Interviewer: What is the target, and where does the binder sit?

Designer: It is a DUF5318 domain-containing protein from Actinomycetes. A helical minibinder of 63 residues lies across several of its strands and the neighbouring helices and loops. All structures and outcomes here are computed, with no measurement behind them.

Interviewer: The target sequence is MRIQRQVVDYALQRRSVLAEVYAGRTGVSEVCDANPYLLRAAKFHGKGSDVVCPICRKEQLTLVSWVFGEKLGPVNGSARTAEELVRLAASREEFSVHVVEVCRTCSWNHLVQSYVLGAVPAPKRRRSTGSQGPSRRTATE

The starting binder is NPDEIEKIKLLMMLMIAAKALLLGTPQFSRRMVRRALRYLSEREARRYVSQRKYDALIAYARQ

Structure prediction before any mutation:
Amino acid sequence: MRIQRQVVDYALQRRSVLAEVYAGRTGVSEVCDANPYLLRAAKFHGKGSDVVCPICRKEQLTLVSWVFGEKLGPVNGSARTAEELVRLAASREEFSVHVVEVCRTCSWNHLVQSYVLGAVPAPKRRRSTGSQGPSRRTATE
Amino acid sequence: NPDEIEKIKLLMMLMIAAKALLLGTPQFSRRMVRRALRYLSEREARRYVSQRKYDALIAYARQ
């Protein structure tokens, strides 16, 4: 099991966007713009949540996780389930995960969280001496 | 069609990247974005991202 690194939580930005929508300074059409592929991913690869859509209040939001990385090949740009993320994290070099919440009723969508999984990259050349530590191998991996 | 599937993946990457850029928290390689923008026409990309988002992606890729 790999620990999430570089976690970004979008809760503050989400709150700010909603405040602008509720105040009438941002139009609903500007935030309810999920495209057909995001909606399709929500249907086939999404995970339910207990958060009610903040715009229409008619359904609980669906979460979709997208993976991106220069070394993912055909996996790059795909939506993945939690089980798939575990397998990718165990076998792949570093990649990012981006969680999007989606309302299938009104097309509200927003980033929820992003983080990094996969093998930690080797240090840059000037900082790397080719070894991990001076005293002993880490016995736990 | 494999080419169409690849285009869809690149379009989704650009959509997510644009969202992150507009929120000030990019976690995407500029090289990845540049490659997608080179592969996709502006018309193709604009079917899935707004002009504002597309312009942000172009500016990001040029850095």

Which residues make up the site?

Designer: The target's strands present W66, F68, H98 and L111. Its helices add Q13, Y37 and L38, and its loops Y10, D33, N35 and N109. Each mutation is made in the binder and compared with the working design, the best so far.

Interviewer: Does L23R weaken binding?

Designer: Yes, it is predicted to. In the binder's first helix, L23 rests against target Y10 and Q13. Arginine keeps those contacts and hydrogen-bonds to the target's D9 backbone, but binder T25 loses its hydrogen bond to Y10. A long, charged side chain may fit this spot less well.

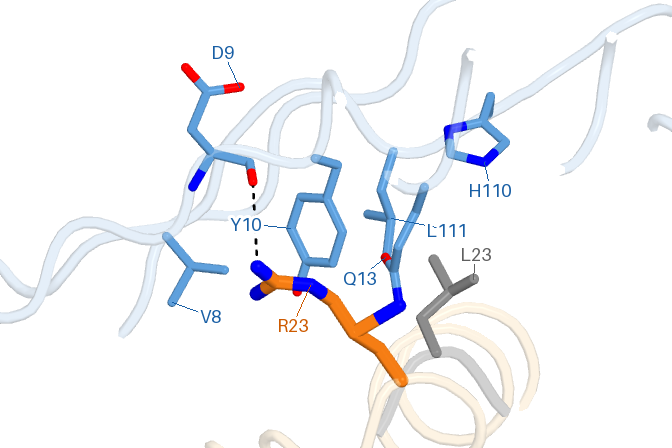
L23R, with the old side chain gray, the new one orange, and target residues including D9, Y10 and Q13 blue. Only one of the repeated predictions is pictured each time, with dashes for its possible hydrogen bonds; the text goes by what most predictions agree on, which may be fewer bonds.

Interviewer: Is binding diminished in the Y48N design?

Designer: No, predicted binding is undiminished. Y48, in the third helix, lies against target N35 and Y37, while the shorter asparagine hardly reaches them. The ring's packing seems dispensable.

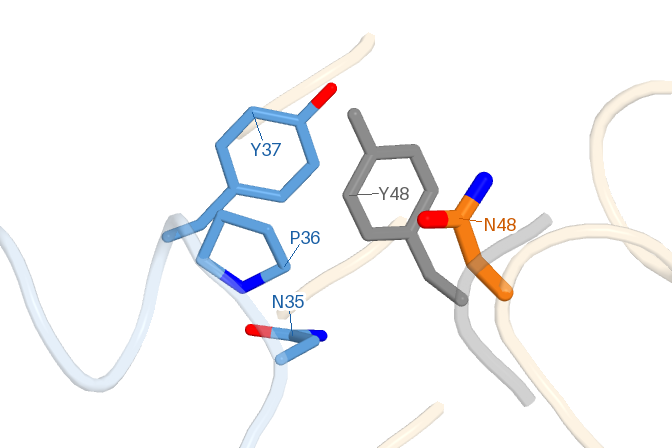
Y48N beside target N35, P36 and Y37.

Interviewer: Does F28L help or hurt?

Designer: Neither, in the prediction. At this loop position, leucine meets target F68 and H98 as phenylalanine does, suggesting that an aromatic ring is optional.

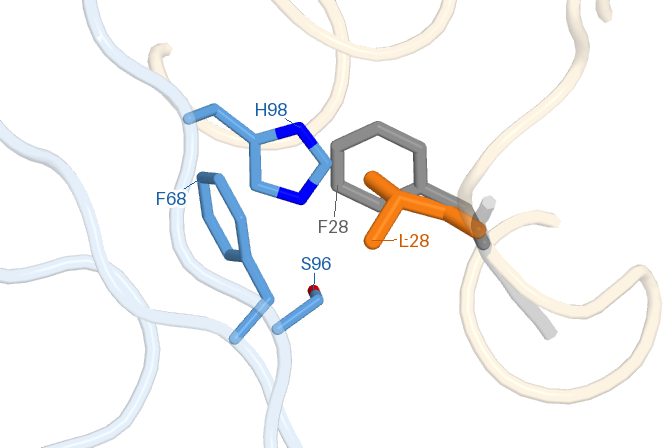
F28L near target F68 and H98.

Interviewer: Is Q27Y better, worse or the same as the working design?

Designer: Worse, as modelled. Loop residue Q27 contacts target H98 and hydrogen-bonds to S114. Tyrosine instead lies against target V8 and V116 and bonds to the Q6 backbone. The new contacts apparently do not repay the loss of the old.

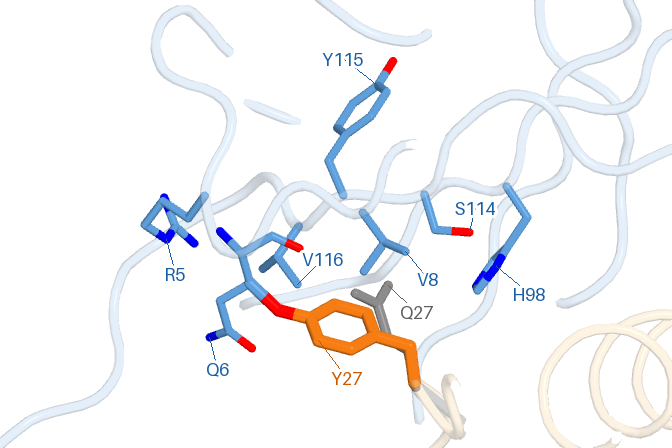
Q27Y among target Q6, V8, H98, S114 and V116.

Interviewer: Would M15P bind more weakly or more strongly?

Designer: Far more weakly, by prediction. M15, in the first helix, only grazes target N35, yet with proline the binder cannot be placed reliably. Proline lacks the backbone hydrogen-bond donor a helix needs, so it probably disrupts a helix that supplies much of the interface.

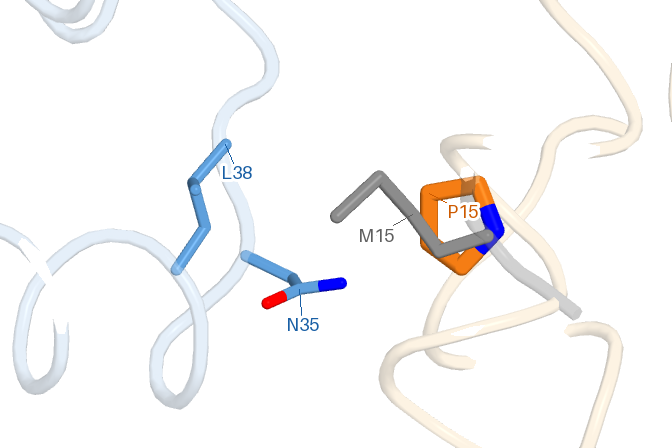
M15P near target N35 and L38.

Interviewer: Which way does binding move with K53Y?

Designer: Predicted binding stays flat. K53, in the fourth helix, forms a salt bridge with target D33, which tyrosine merely brushes. Binder K19 now pairs with D33 instead, which may compensate.

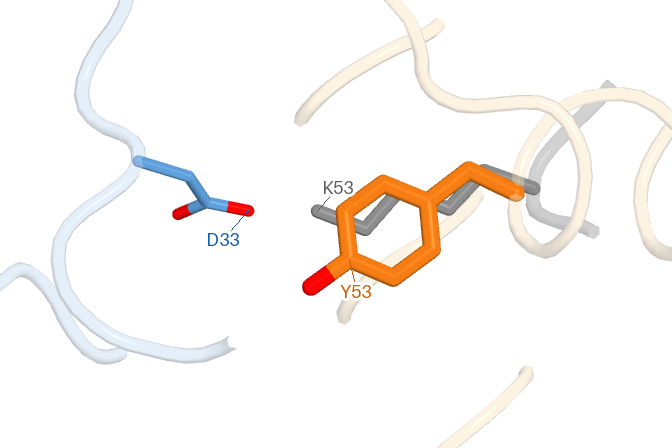
K53Y beside target D33.

Interviewer: Does S29N weaken binding?

Designer: No, modelled binding looks unaffected. Serine and asparagine are both small and polar, and from this loop each only skims target E70.

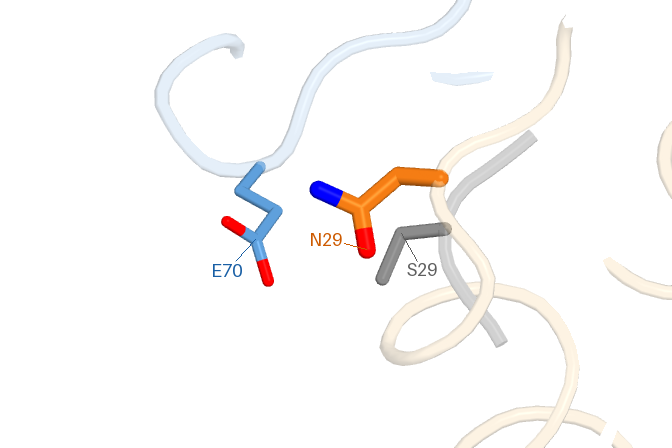
S29N near target E70.

Interviewer: Is binding diminished with F28H?

Designer: No, it is predicted to hold. Histidine stays against target F68 but gives up phenylalanine's contact with H98. Taken with the leucine result, this suggests that covering F68 may be enough here.

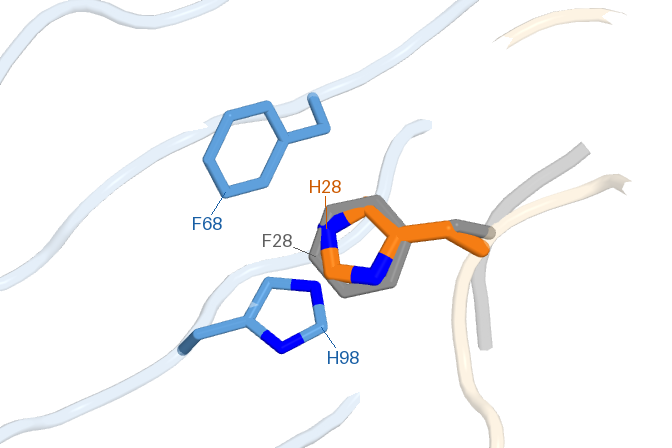
F28H beside target F68 and H98.

Interviewer: Does L23V help or hurt?

Designer: It hurts predicted binding. Valine still meets target Y10 and Q13, and binder K19 gains a salt bridge to target D33, but binder T25 again loses its hydrogen bond to Y10. Since a smaller hydrophobic residue and a longer charged one both fall short, leucine's shape may be what matters.

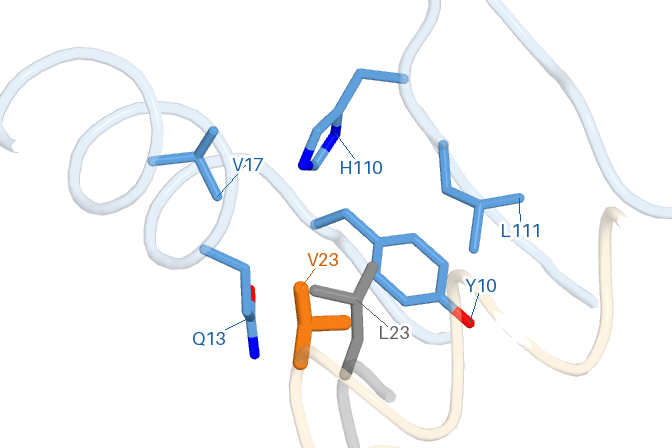
L23V near target Y10, Q13 and H110.

Interviewer: Is K19Q better, worse or the same?

Designer: Better, in the prediction. From the first helix, lysine hydrogen-bonds to target N109 and leans on L111. Glutamine nestles against H110 and L111 and hydrogen-bonds to the L111 backbone. Its neutral amide can both donate and accept hydrogen bonds, which plausibly suits a strand's backbone. K19Q joins the working design.

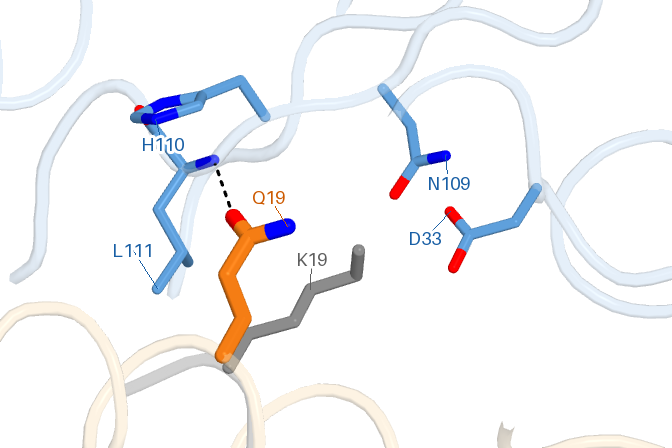
K19Q with target D33, N109, H110 and L111.

Interviewer: Would adding Y48F make binding weaker or stronger?

Designer: Probably neither; the predictions are roughly equal. In this working design, tyrosine contacts target N35, P36 and Y37. Phenylalanine keeps N35 and Y37, while binder T25 stops packing against target Y10. The hydroxyl at position 48 appears to add little.

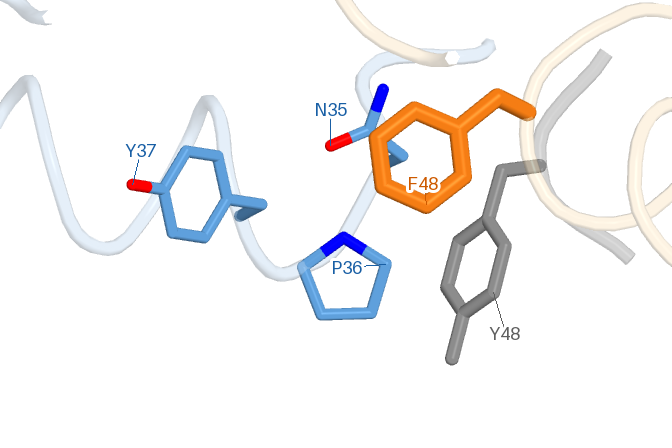
Y48F beside target N35, P36 and Y37.

Interviewer: Which way does binding move with I16E?

Designer: Sharply downward, as computed. I16, in the first helix, sits against target W66, F68 and H98, and glutamate leaves no dependable bound arrangement. The likely cause is the cost of taking a negative charge out of water and burying it among those rings.

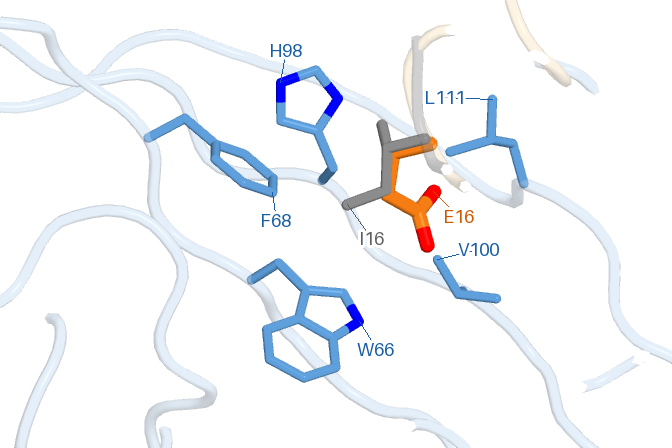
I16E among target W66, F68 and H98.

Interviewer: Does M12I weaken binding?

Designer: No, predicted binding looks unchanged. M12, also in the first helix, fits against target Y37, L38 and W66. Isoleucine trades L38 for F68, and binder T25 loses contact with target V8. This hydrophobic patch seems to accept a branched side chain too.

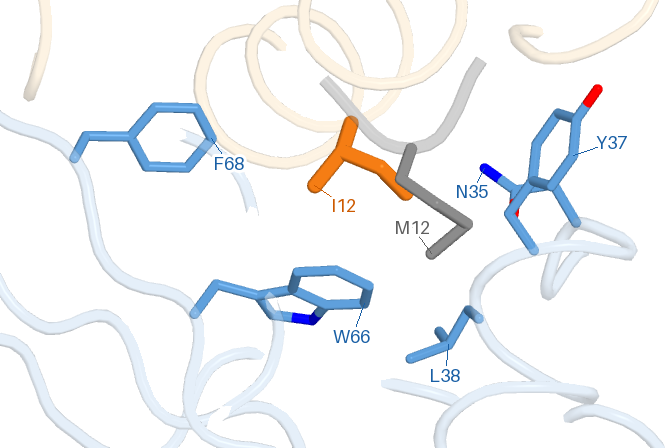
M12I with target Y37, L38, W66 and F68.

Interviewer: Is binding diminished in the K53R design?

Designer: Yes, predicted binding is diminished. Arginine keeps the positive charge but loses lysine's salt bridge, making only glancing contact with target D33 and N109. Binder M12 also slips off target L38, and binder T25 stops packing against target Y10. Unlike in the K53Y design, position 19 is now glutamine and cannot supply a replacement salt bridge, which may explain the difference.

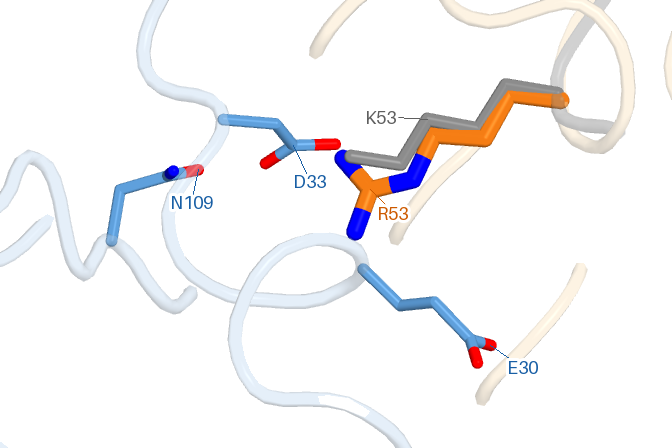
K53R near target E30, D33 and N109.

Interviewer: Does M12F help or hurt?

Designer: Neither, as modelled. Phenylalanine retains target Y37 and W66 but not L38. Elsewhere, binder Y48 gains a backbone hydrogen bond with target N35 and leaves P36, while binder T25 leaves target V8. Again, hydrophobic character seems more important here than exact shape.

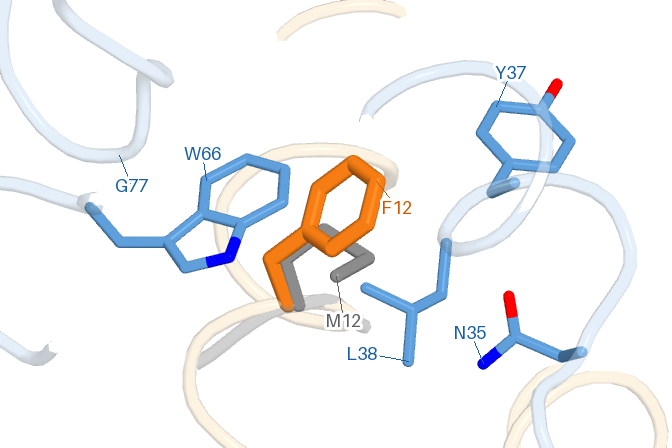
M12F beside target Y37, L38 and W66.

Interviewer: Is M32Q better, worse or the same?

Designer: It is predicted to be better. In this background, neither methionine nor glutamine holds a lasting target contact from the second helix. Binder Q27 gains packing against target S114, but Q27 and T25 lose their hydrogen bonds to target Y10, and T25 its packing there. These contacts do not explain the gain, and they caution against blaming the L23 results on T25's bond alone. M32Q is carried forward with K19Q.

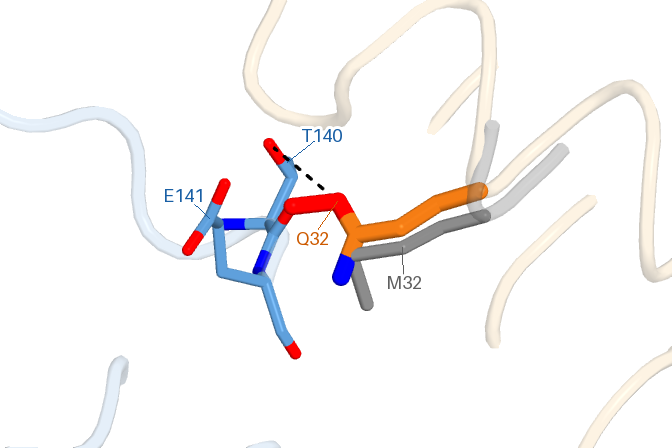
M32Q with target T140 and E141.

Interviewer: Would L11G bind more weakly or more strongly?

Designer: More strongly, by prediction. Neither residue at this first-helix position consistently touches the target. Binder Q19 gains a hydrogen bond to target N109, while binder Y48 loses packing against target N35 and P36. Removing the side chain might let the binder settle differently, but glycine usually destabilizes helices, so the reason is uncertain. L11G enters the working design.

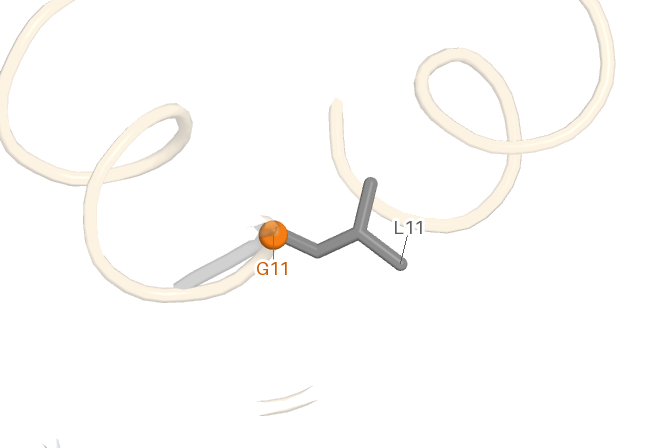
L11G, with no target residue close enough to be drawn.

Interviewer: Which way does binding move with K9M?

Designer: Nowhere; the prediction stays level. K9, in the first helix, hydrogen-bonds to the backbone of target P74 and N76 and lies along N76 and G77. Methionine keeps that packing without the bonds, so a long, flexible side chain may suffice. The working design keeps lysine.

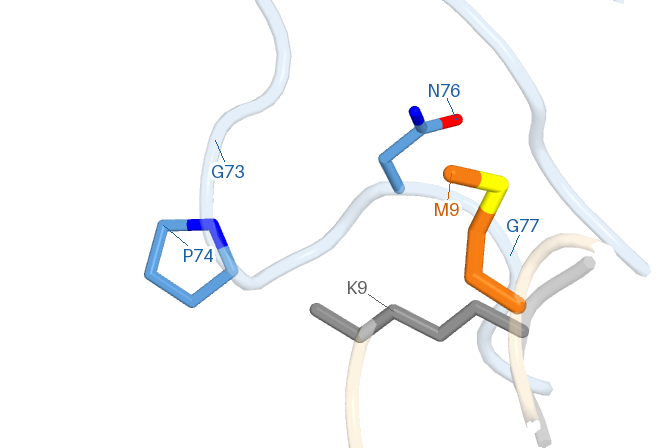
K9M near target P74, N76 and G77.

Interviewer: Which design is best overall?

Designer: The one combining L11G, K19Q and M32Q. Its predicted binding is far better than the start's, and its interface is modelled with confidence. Its sequence is NPDEIEKIKLGMMLMIAAQALLLGTPQFSRRQVRRALRYLSEREARRYVSQRKYDALIAYARQ

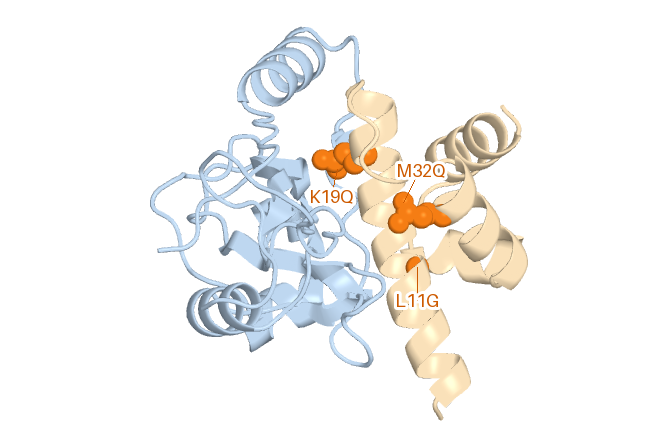
The final complex, with the target pale blue, the binder pale orange, and the changes L11G, K19Q and M32Q as orange spheres.

Interviewer: What does this target want from a binder?

Designer: The predictions favor an unbroken first helix with a hydrophobic face. Binder I8, M12, M13, M15 and I16 together cover target Y37, L38, W66, F68 and H98. Position 12 accepts methionine, isoleucine or phenylalanine, whereas position 23, against target Y10 and Q13, prefers leucine to valine or arginine.

Around that face, they favor glutamine at 19 to hydrogen-bond with target N109 and the L111 backbone, glutamine over tyrosine at 27 beside target H98 and S114, and a lysine placed to pair with target D33. Binder positions 9, 28, 29 and 48 tolerate the replacements tried. Glycine at 11 and glutamine at 32 are favored without a clear explanation from direct contacts.

Above all, the predictions argue against proline at 15, within the binding helix, and a negative charge at 16, against the target's aromatic patch.